The starting design is a helical minibinder of 67 residues that rests its second and third helices against the target, bacterial 6-carboxy-5,6,7,8-tetrahydropterin synthase.

Starting design: GPLSPEMRRRAVARIDELAEQGLNFAEVVVEILQFFRDNGEDASDAFLQVLPEIAAIFKEYERRANQ

Target: MGTYLLTVKGHFDAAHHLYDYPGECRELHGHTWDVEVTVEGTQLDEIGIVYDFKSLKDDLASVLADYDHVLINAVVPFDEISPTAENLARVICERLQERVASRVRVSEVAVWESPIARLVYRP

The two are predicted to dock like this:
Amino acid sequence: MGTYLLTVKGHFDAAHHLYDYPGECRELHGHTWDVEVTVEGTQLDEIGIVYDFKSLKDDLASVLADYDHVLINAVVPFDEISPTAENLARVICERLQERVASRVRVSEVAVWESPIARLVYRP
Amino acid sequence: GPLSPEMRRRAVARIDELAEQGLNFAEVVVEILQFFRDNGEDASDAFLQVLPEIAAIFKEYERRANQ
Repeated sequence: MGTYLLTVKGHFDAAHHLYDYPGECRELHGHTWDVEVTVEGTQLDEIGIVYDFKSLKDDLASVLADYDHVLINAVVPFDEISPTAENLARVICERLQERVASRVRVSEVAVWESPIARLVYRP
Repeated sequence: GPLSPEMRRRAVARIDELAEQGLNFAEVVVEILQFFRDNGEDASDAFLQVLPEIAAIFKEYERRANQ
């Protein structure tokens, strides 16, 4: 039995700071976040696809819109938890799962903290 | 403390200038924090006071790009 994986990319630009971080990242700074998400499913629909690429891209864009051009620390839940790459990846995963069709599962969210460093969350 | 009306006007003018130069939101944030430090403000506090203007400016640029 095979599994189909569908990956799309998105991004957002935001300001944030890390709570209780012992370095300069405790101060506010601007950051471009590149995000990559993967959904998986085992069933193809009537036209032979597991999930529509455009729909997944739109679902991701809708989630990321809440974090775009804002101070992330002012957006729930980041008013209570630090907006680290780890927490962002998990929250994006949870919110994306709420939006995608029930026939697919969000299996991976990757966030790029810099061009050379990424954090991957797998629920 | 609260930004003076003059400092606020100067900050917004700087934001507009940077956006017009093609800087994205994250790049503008970096520059505006430095602008406030250079002018003796508490940069984080001052930034938060003008964040709505920054967001509005980039929302307007998005509208123009989609026409």

Every structure and every verdict on binding here is computed rather than measured.

On the binder's helix 2, F25 lies against target D13, A14 and H69, A26 against target G30 and H31, V29 against target G30, and L33 against target L28. On helix 3, F47 meets target A15 and L28, L48 and L51 meet target L71, and F58 leans on target H69. Binder E62 sits near target D68.

Is the E62K variant predicted to be a better binder than the start?

Result: No, it is predicted to be comparable. On helix 3, E62 puts a negative charge near the equally negative target D68, and lysine turns that pairing into a salt bridge. Such bridges often gain little when water competes for the charges, which may be the case here. The start remains the working design.

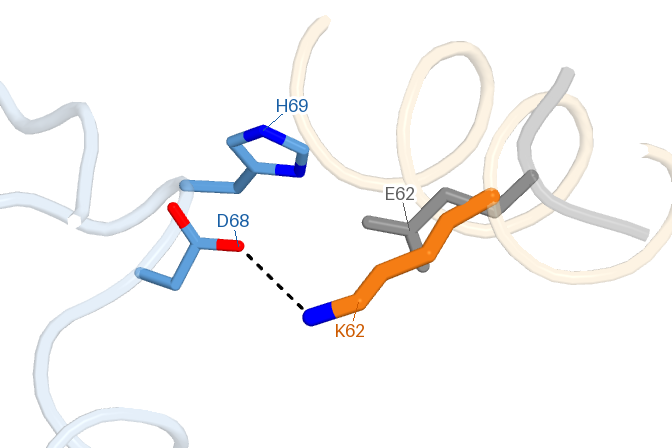
E62K near target D68 and H69, with the old side chain in gray, the new one in orange and target residues in blue. Here and below, any dashes link polar atoms that lie close in one sampled model; a bond that most other predictions lack is treated as absent in the text.

Is predicted binding better after L48M, or not?

Result: Not better; about the same. L48, also on helix 3, rests against target L71. Methionine is similarly hydrophobic but more flexible, and it cannot be placed reliably, so the contacts do not explain the tie. The working design keeps leucine.

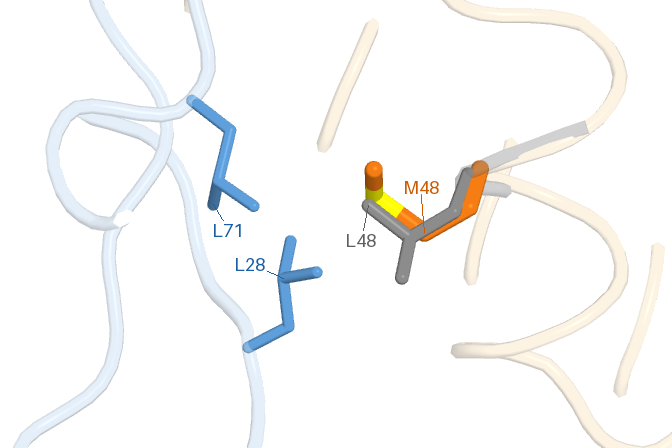
L48M beside target L28 and L71.

How does the V30E swap alter the interaction between binder and target?

Result: The predicted interaction is enhanced. Binder V30, on helix 2, only grazes target G30. Glutamate reaches target H29 and forms a hydrogen bond to the backbone of target G30, which suggests that this stretch of backbone rewards a polar partner. V30E enters the working design.

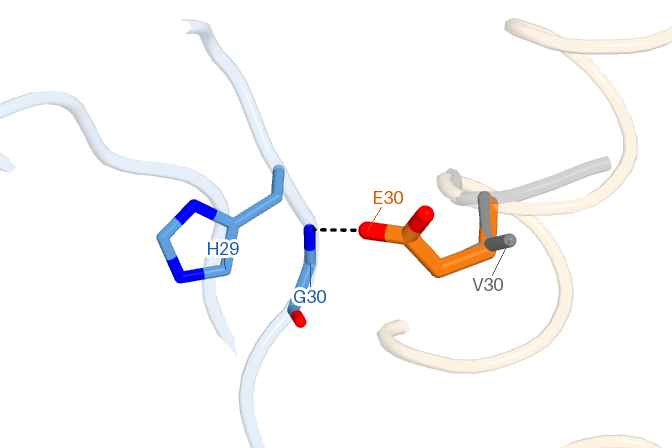
V30E with target H29 and G30.

Is the F58T variant predicted to be the better binder here?

Result: Yes, predicted far better. F58, on helix 3, leans on target H69, whereas the much smaller threonine hydrogen-bonds to it. Other contacts shift too: binder F25 gains target V70, and binder K59 meets target H69. Binder E62 stops packing against that histidine and trades one acidic neighbor, target D68, for another, target D13. The gain may therefore reflect both the new bond and a better seating of the helices. The working design now carries V30E and F58T.

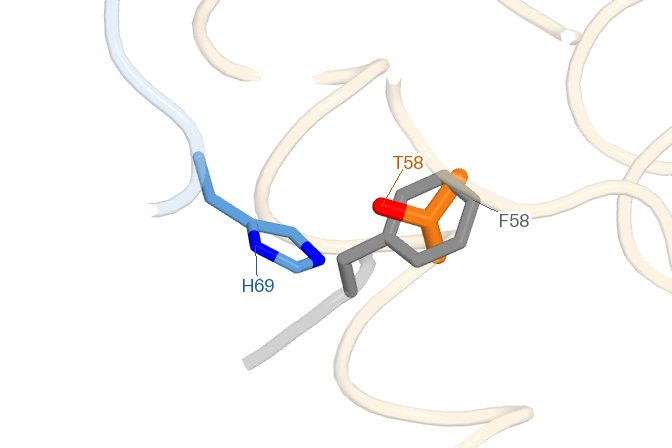
F58T next to target H69.

Is binding expected to be better after A26D, or not?

Result: No, it is expected to be far worse. A26, on helix 2, fits against target G30 and H31. Aspartate keeps those contacts and adds hydrogen bonds to the side chain and backbone of target T32, but it brings a negative charge close to target D13, and binder F25 loses target V70. Repulsion and crowding probably outweigh the new bonds. Alanine stays.

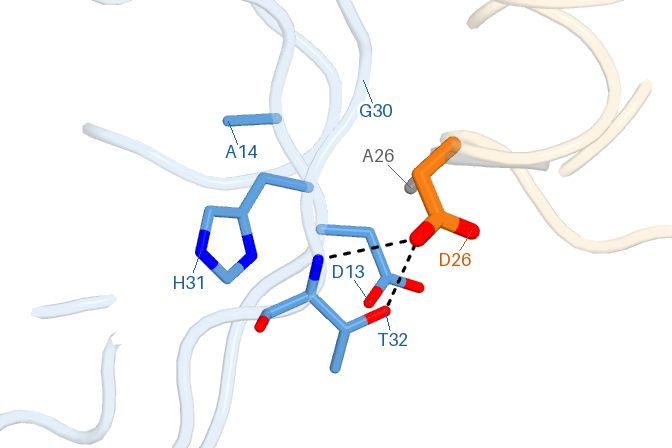
A26D among target D13, G30, H31 and T32.

How does V29Q change the interaction?

Result: The modelled interaction is greatly diminished. In the working design, V29 on helix 2 sits against target A15 and G30, a small, largely nonpolar surface. Glutamine has no dependable placement, so we can only infer that a longer, polar side chain suits the spot poorly. The swap is dropped.

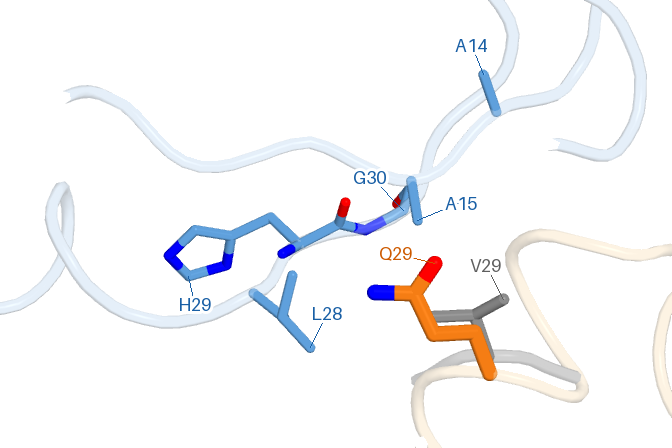
V29Q with target A15, L28, H29 and G30.

Is the F25A variant predicted to bind better than the working design?

Result: No, predicted far worse. From helix 2, the F25 ring spans target D13, A14, H69 and V70. Alanine's position is uncertain, but a methyl group could hardly cover the same surface, making lost packing the likely cost. F25 is retained.

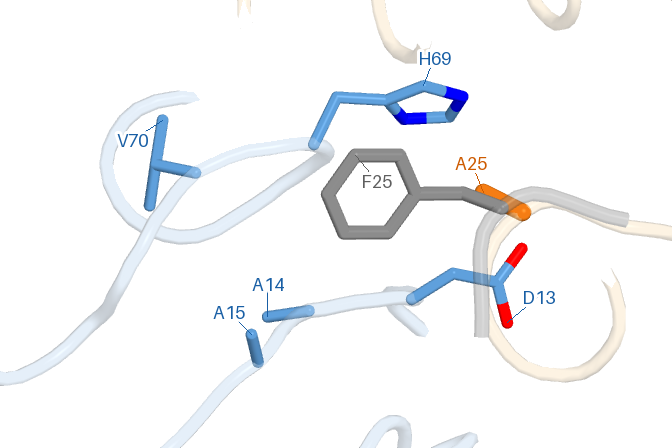
F25A facing target D13, A14, H69 and V70.

Is computed binding better after S44V, or not?

Result: Not better; essentially unchanged. S44, on helix 3, just brushes target L28, and valine makes fuller contact with it. Pairing two hydrophobic side chains is reasonable chemistry, yet it brings no evident benefit here, and serine stays.

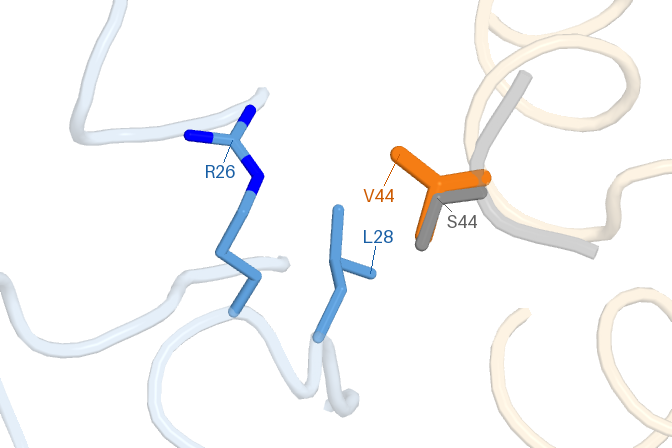
S44V near target R26 and L28.

What does S44Q do to the interaction?

Result: It leaves the predicted interaction much as it was. Glutamine also settles against target L28, which serine scarcely reaches. Since a long polar side chain fares like a short nonpolar one, this contact seems to count for little. The swap is not carried forward.

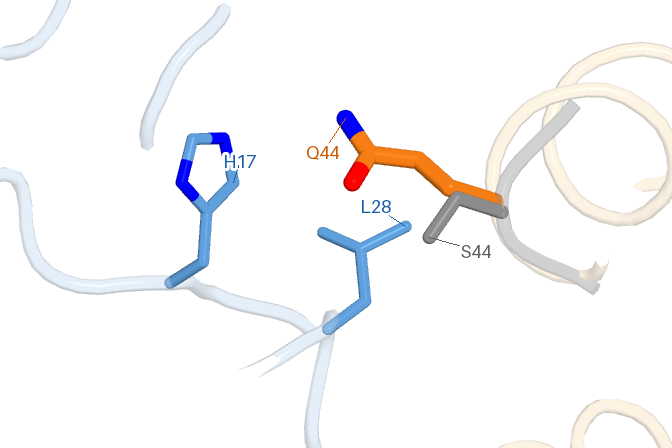
S44Q beside target H17 and L28.

Is the S44F variant predicted to be the better binder?

Result: No, predicted comparable. Phenylalanine extends serine's glancing touch into contact with both target L28 and H17. Binder position 44 appears to have room for varied side chains, though the contacts do not tell us why the added surface earns nothing. The working design keeps S44.

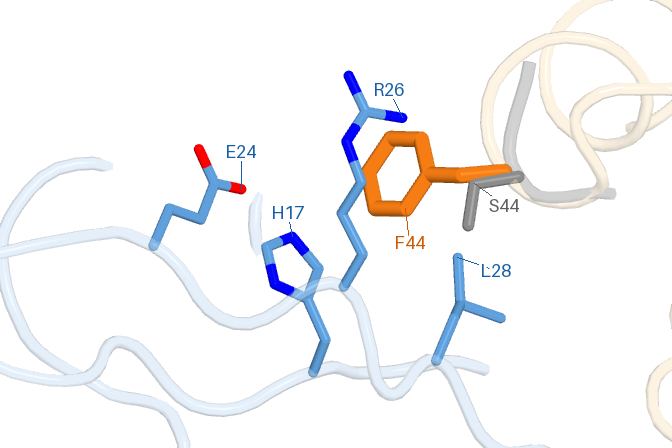
S44F with target H17, E24, R26 and L28.

Is predicted binding better after A26L, or not?

Result: No, it is much worse. Leucine adds target D13 and T32 to alanine's contacts with target G30 and H31. Meanwhile, binder F25 loses target V70, and binder V29 loses target A15 and G30. The larger side chain probably props helix 2 away from the surface, gaining contacts at its neighbors' expense. A26 stays.

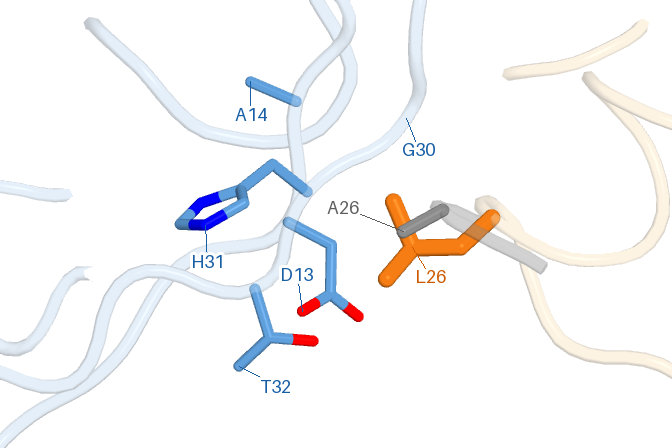
A26L amid target D13, G30, H31 and T32.

How does the F25L swap alter the interaction?

Result: The computed interaction is diminished. Leucine keeps the ring's contacts with target D13, A14 and H69 but misses target V70, and binder E30 no longer rests on target H29. Hydrophobic character alone seems insufficient without the reach of the flat ring. Phenylalanine is kept.

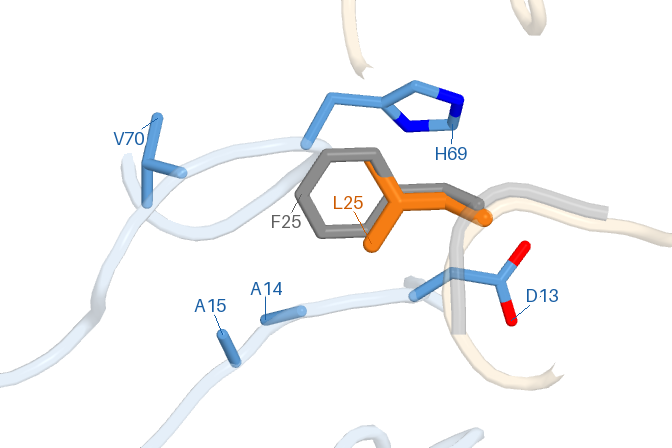
F25L with target D13, A14, H69 and V70.

Is the V29Y variant predicted to be the better binder here?

Result: No, predicted far worse. Valine fits against target A15 and G30, while tyrosine cannot be positioned with any certainty. Both tyrosine and glutamine are longer than valine and carry a polar group, so size, polarity or both could be responsible. The working design keeps V29.

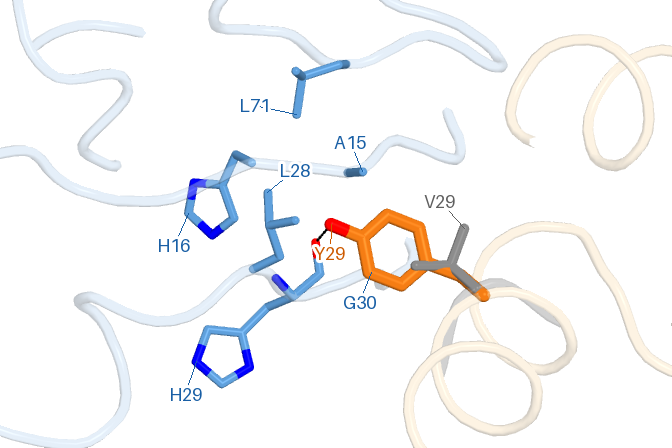
V29Y among target A15, H16, L28, G30 and L71.

Is modelled binding better after A26R, or not?

Result: No, it is worse. Arginine retains alanine's contacts with target G30 and H31, and it both touches and hydrogen-bonds to target T32. Once again, though, binder F25 loses target V70. Arginine's flexibility may explain why it costs less than aspartate or leucine, but alanine remains in place.

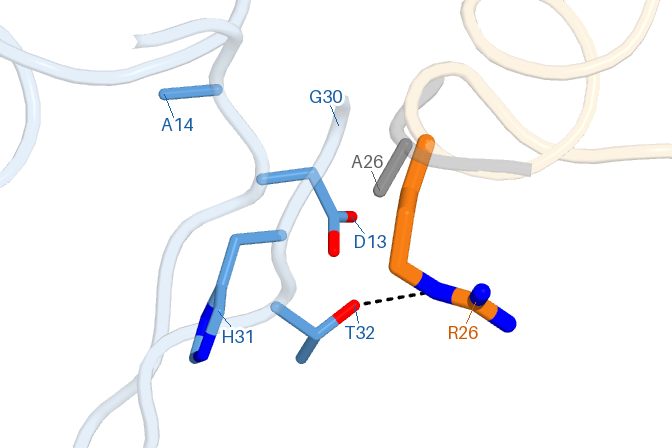
A26R near target D13, G30, H31 and T32.

How does A26H affect the interaction between binder and target?

Result: The predicted interaction is sharply diminished. Like alanine, histidine lies against target G30 and H31. It adds packing with target D13 and hydrogen bonds to target D13 and T32, and binder F25 gains a backbone hydrogen bond with that aspartate. Yet binder V29 loses target G30, binder F47 loses target A15, and binder T58 loses its bond to target H69. Making room for the ring apparently unsettles the wider interface. The swap is set aside.

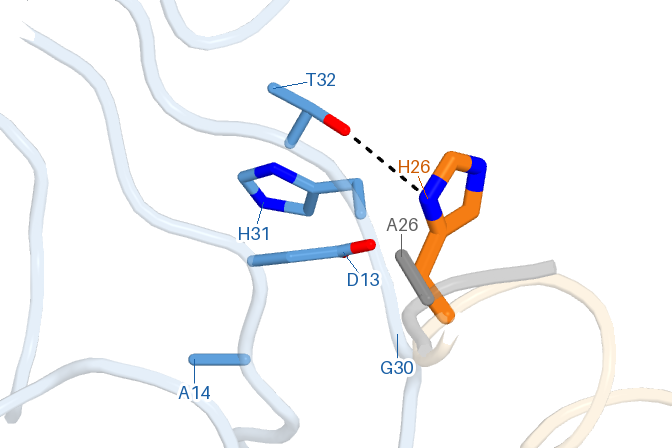
A26H with target D13, G30, H31 and T32.

Is the E30N variant predicted to bind better than the working design?

Result: Yes, predicted better. Asparagine preserves glutamate's hydrogen bond to the backbone of target G30 and lies against that glycine instead of target H29. A shorter, neutral side chain may make the bond at a lower cost in lost motion and displaced water. The working design now carries N30 and T58.

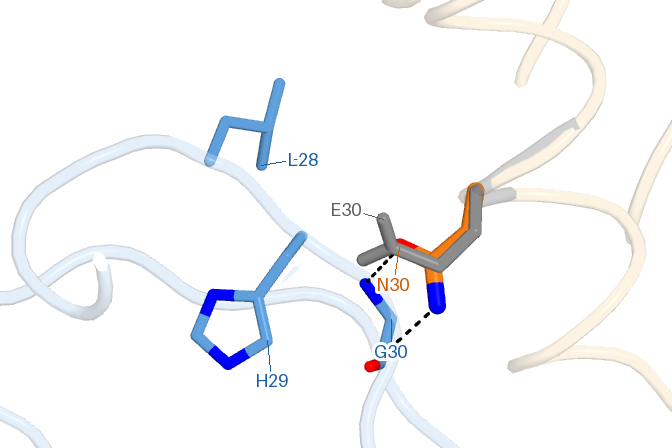
E30N alongside target L28, H29 and G30.

Is binding expected to be better after F25I, or not?

Result: No, it is expected to be far worse. Where phenylalanine covers target D13, A14, H69 and V70, isoleucine finds no well-defined position. It branches closer to the backbone than leucine does, which might make it a still poorer stand-in for the ring. F25 stays.

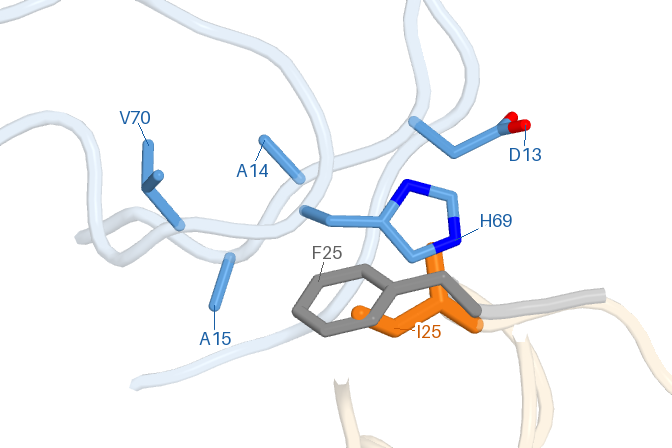
F25I opposite target D13, A14, H69 and V70.

How does the L33E swap alter the interaction?

Result: The modelled interaction is diminished. L33, on helix 2, makes a hydrophobic contact with target L28. Glutamate still touches that leucine and hydrogen-bonds to its backbone, but it places a negative charge near target E27. Repulsion and a poorer hydrophobic match plausibly outweigh the bond, and leucine is kept.

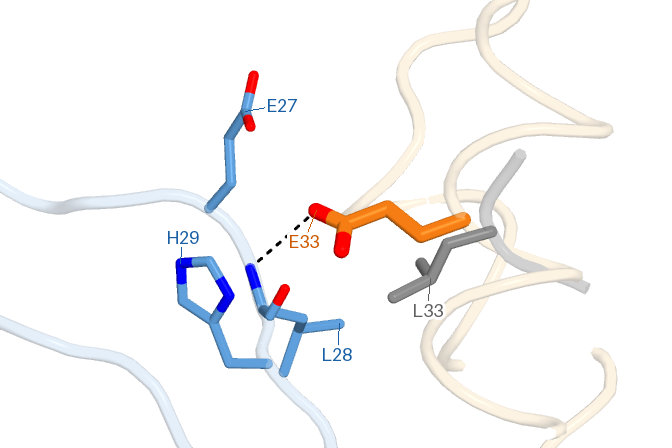
L33E beside target E27, L28 and H29.

The best design overall differs from the start by V30N and F58T, and it is predicted to bind far better, with a confidently modelled interface.

Final design: GPLSPEMRRRAVARIDELAEQGLNFAEVVNEILQFFRDNGEDASDAFLQVLPEIAAITKEYERRANQ

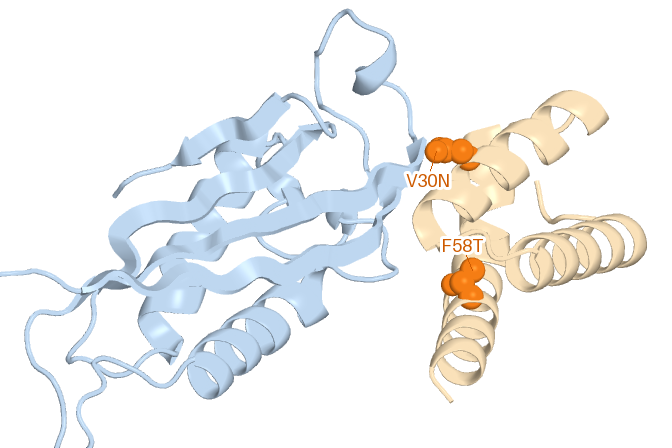
The whole final complex, with the target in pale blue, the binder in pale orange and the side chains that differ from the start as orange spheres.

So what does this target want from a binder? The predictions favor a closely fitted helix 2: a broad aromatic ring at position 25 across target D13, A14, H69 and V70, a tiny alanine at 26 against target G30 and H31, a compact valine at 29 over target A15 and G30, and a hydrophobic leucine at 33 on target L28. Around that core they favor short, neutral hydrogen-bonding side chains, with asparagine at binder position 30 for the backbone of target G30 and threonine at 58 for target H69. The swaps tried at binder positions 44, 48 and 62 make little predicted difference.

The predictions argue against replacing binder F25 with a smaller aliphatic residue, enlarging binder A26, putting long polar side chains at binder position 29, or adding acids at binder positions 26 and 33, near target D13 and E27. A new hydrogen bond appears to pay only when the main packing of helix 2 survives it.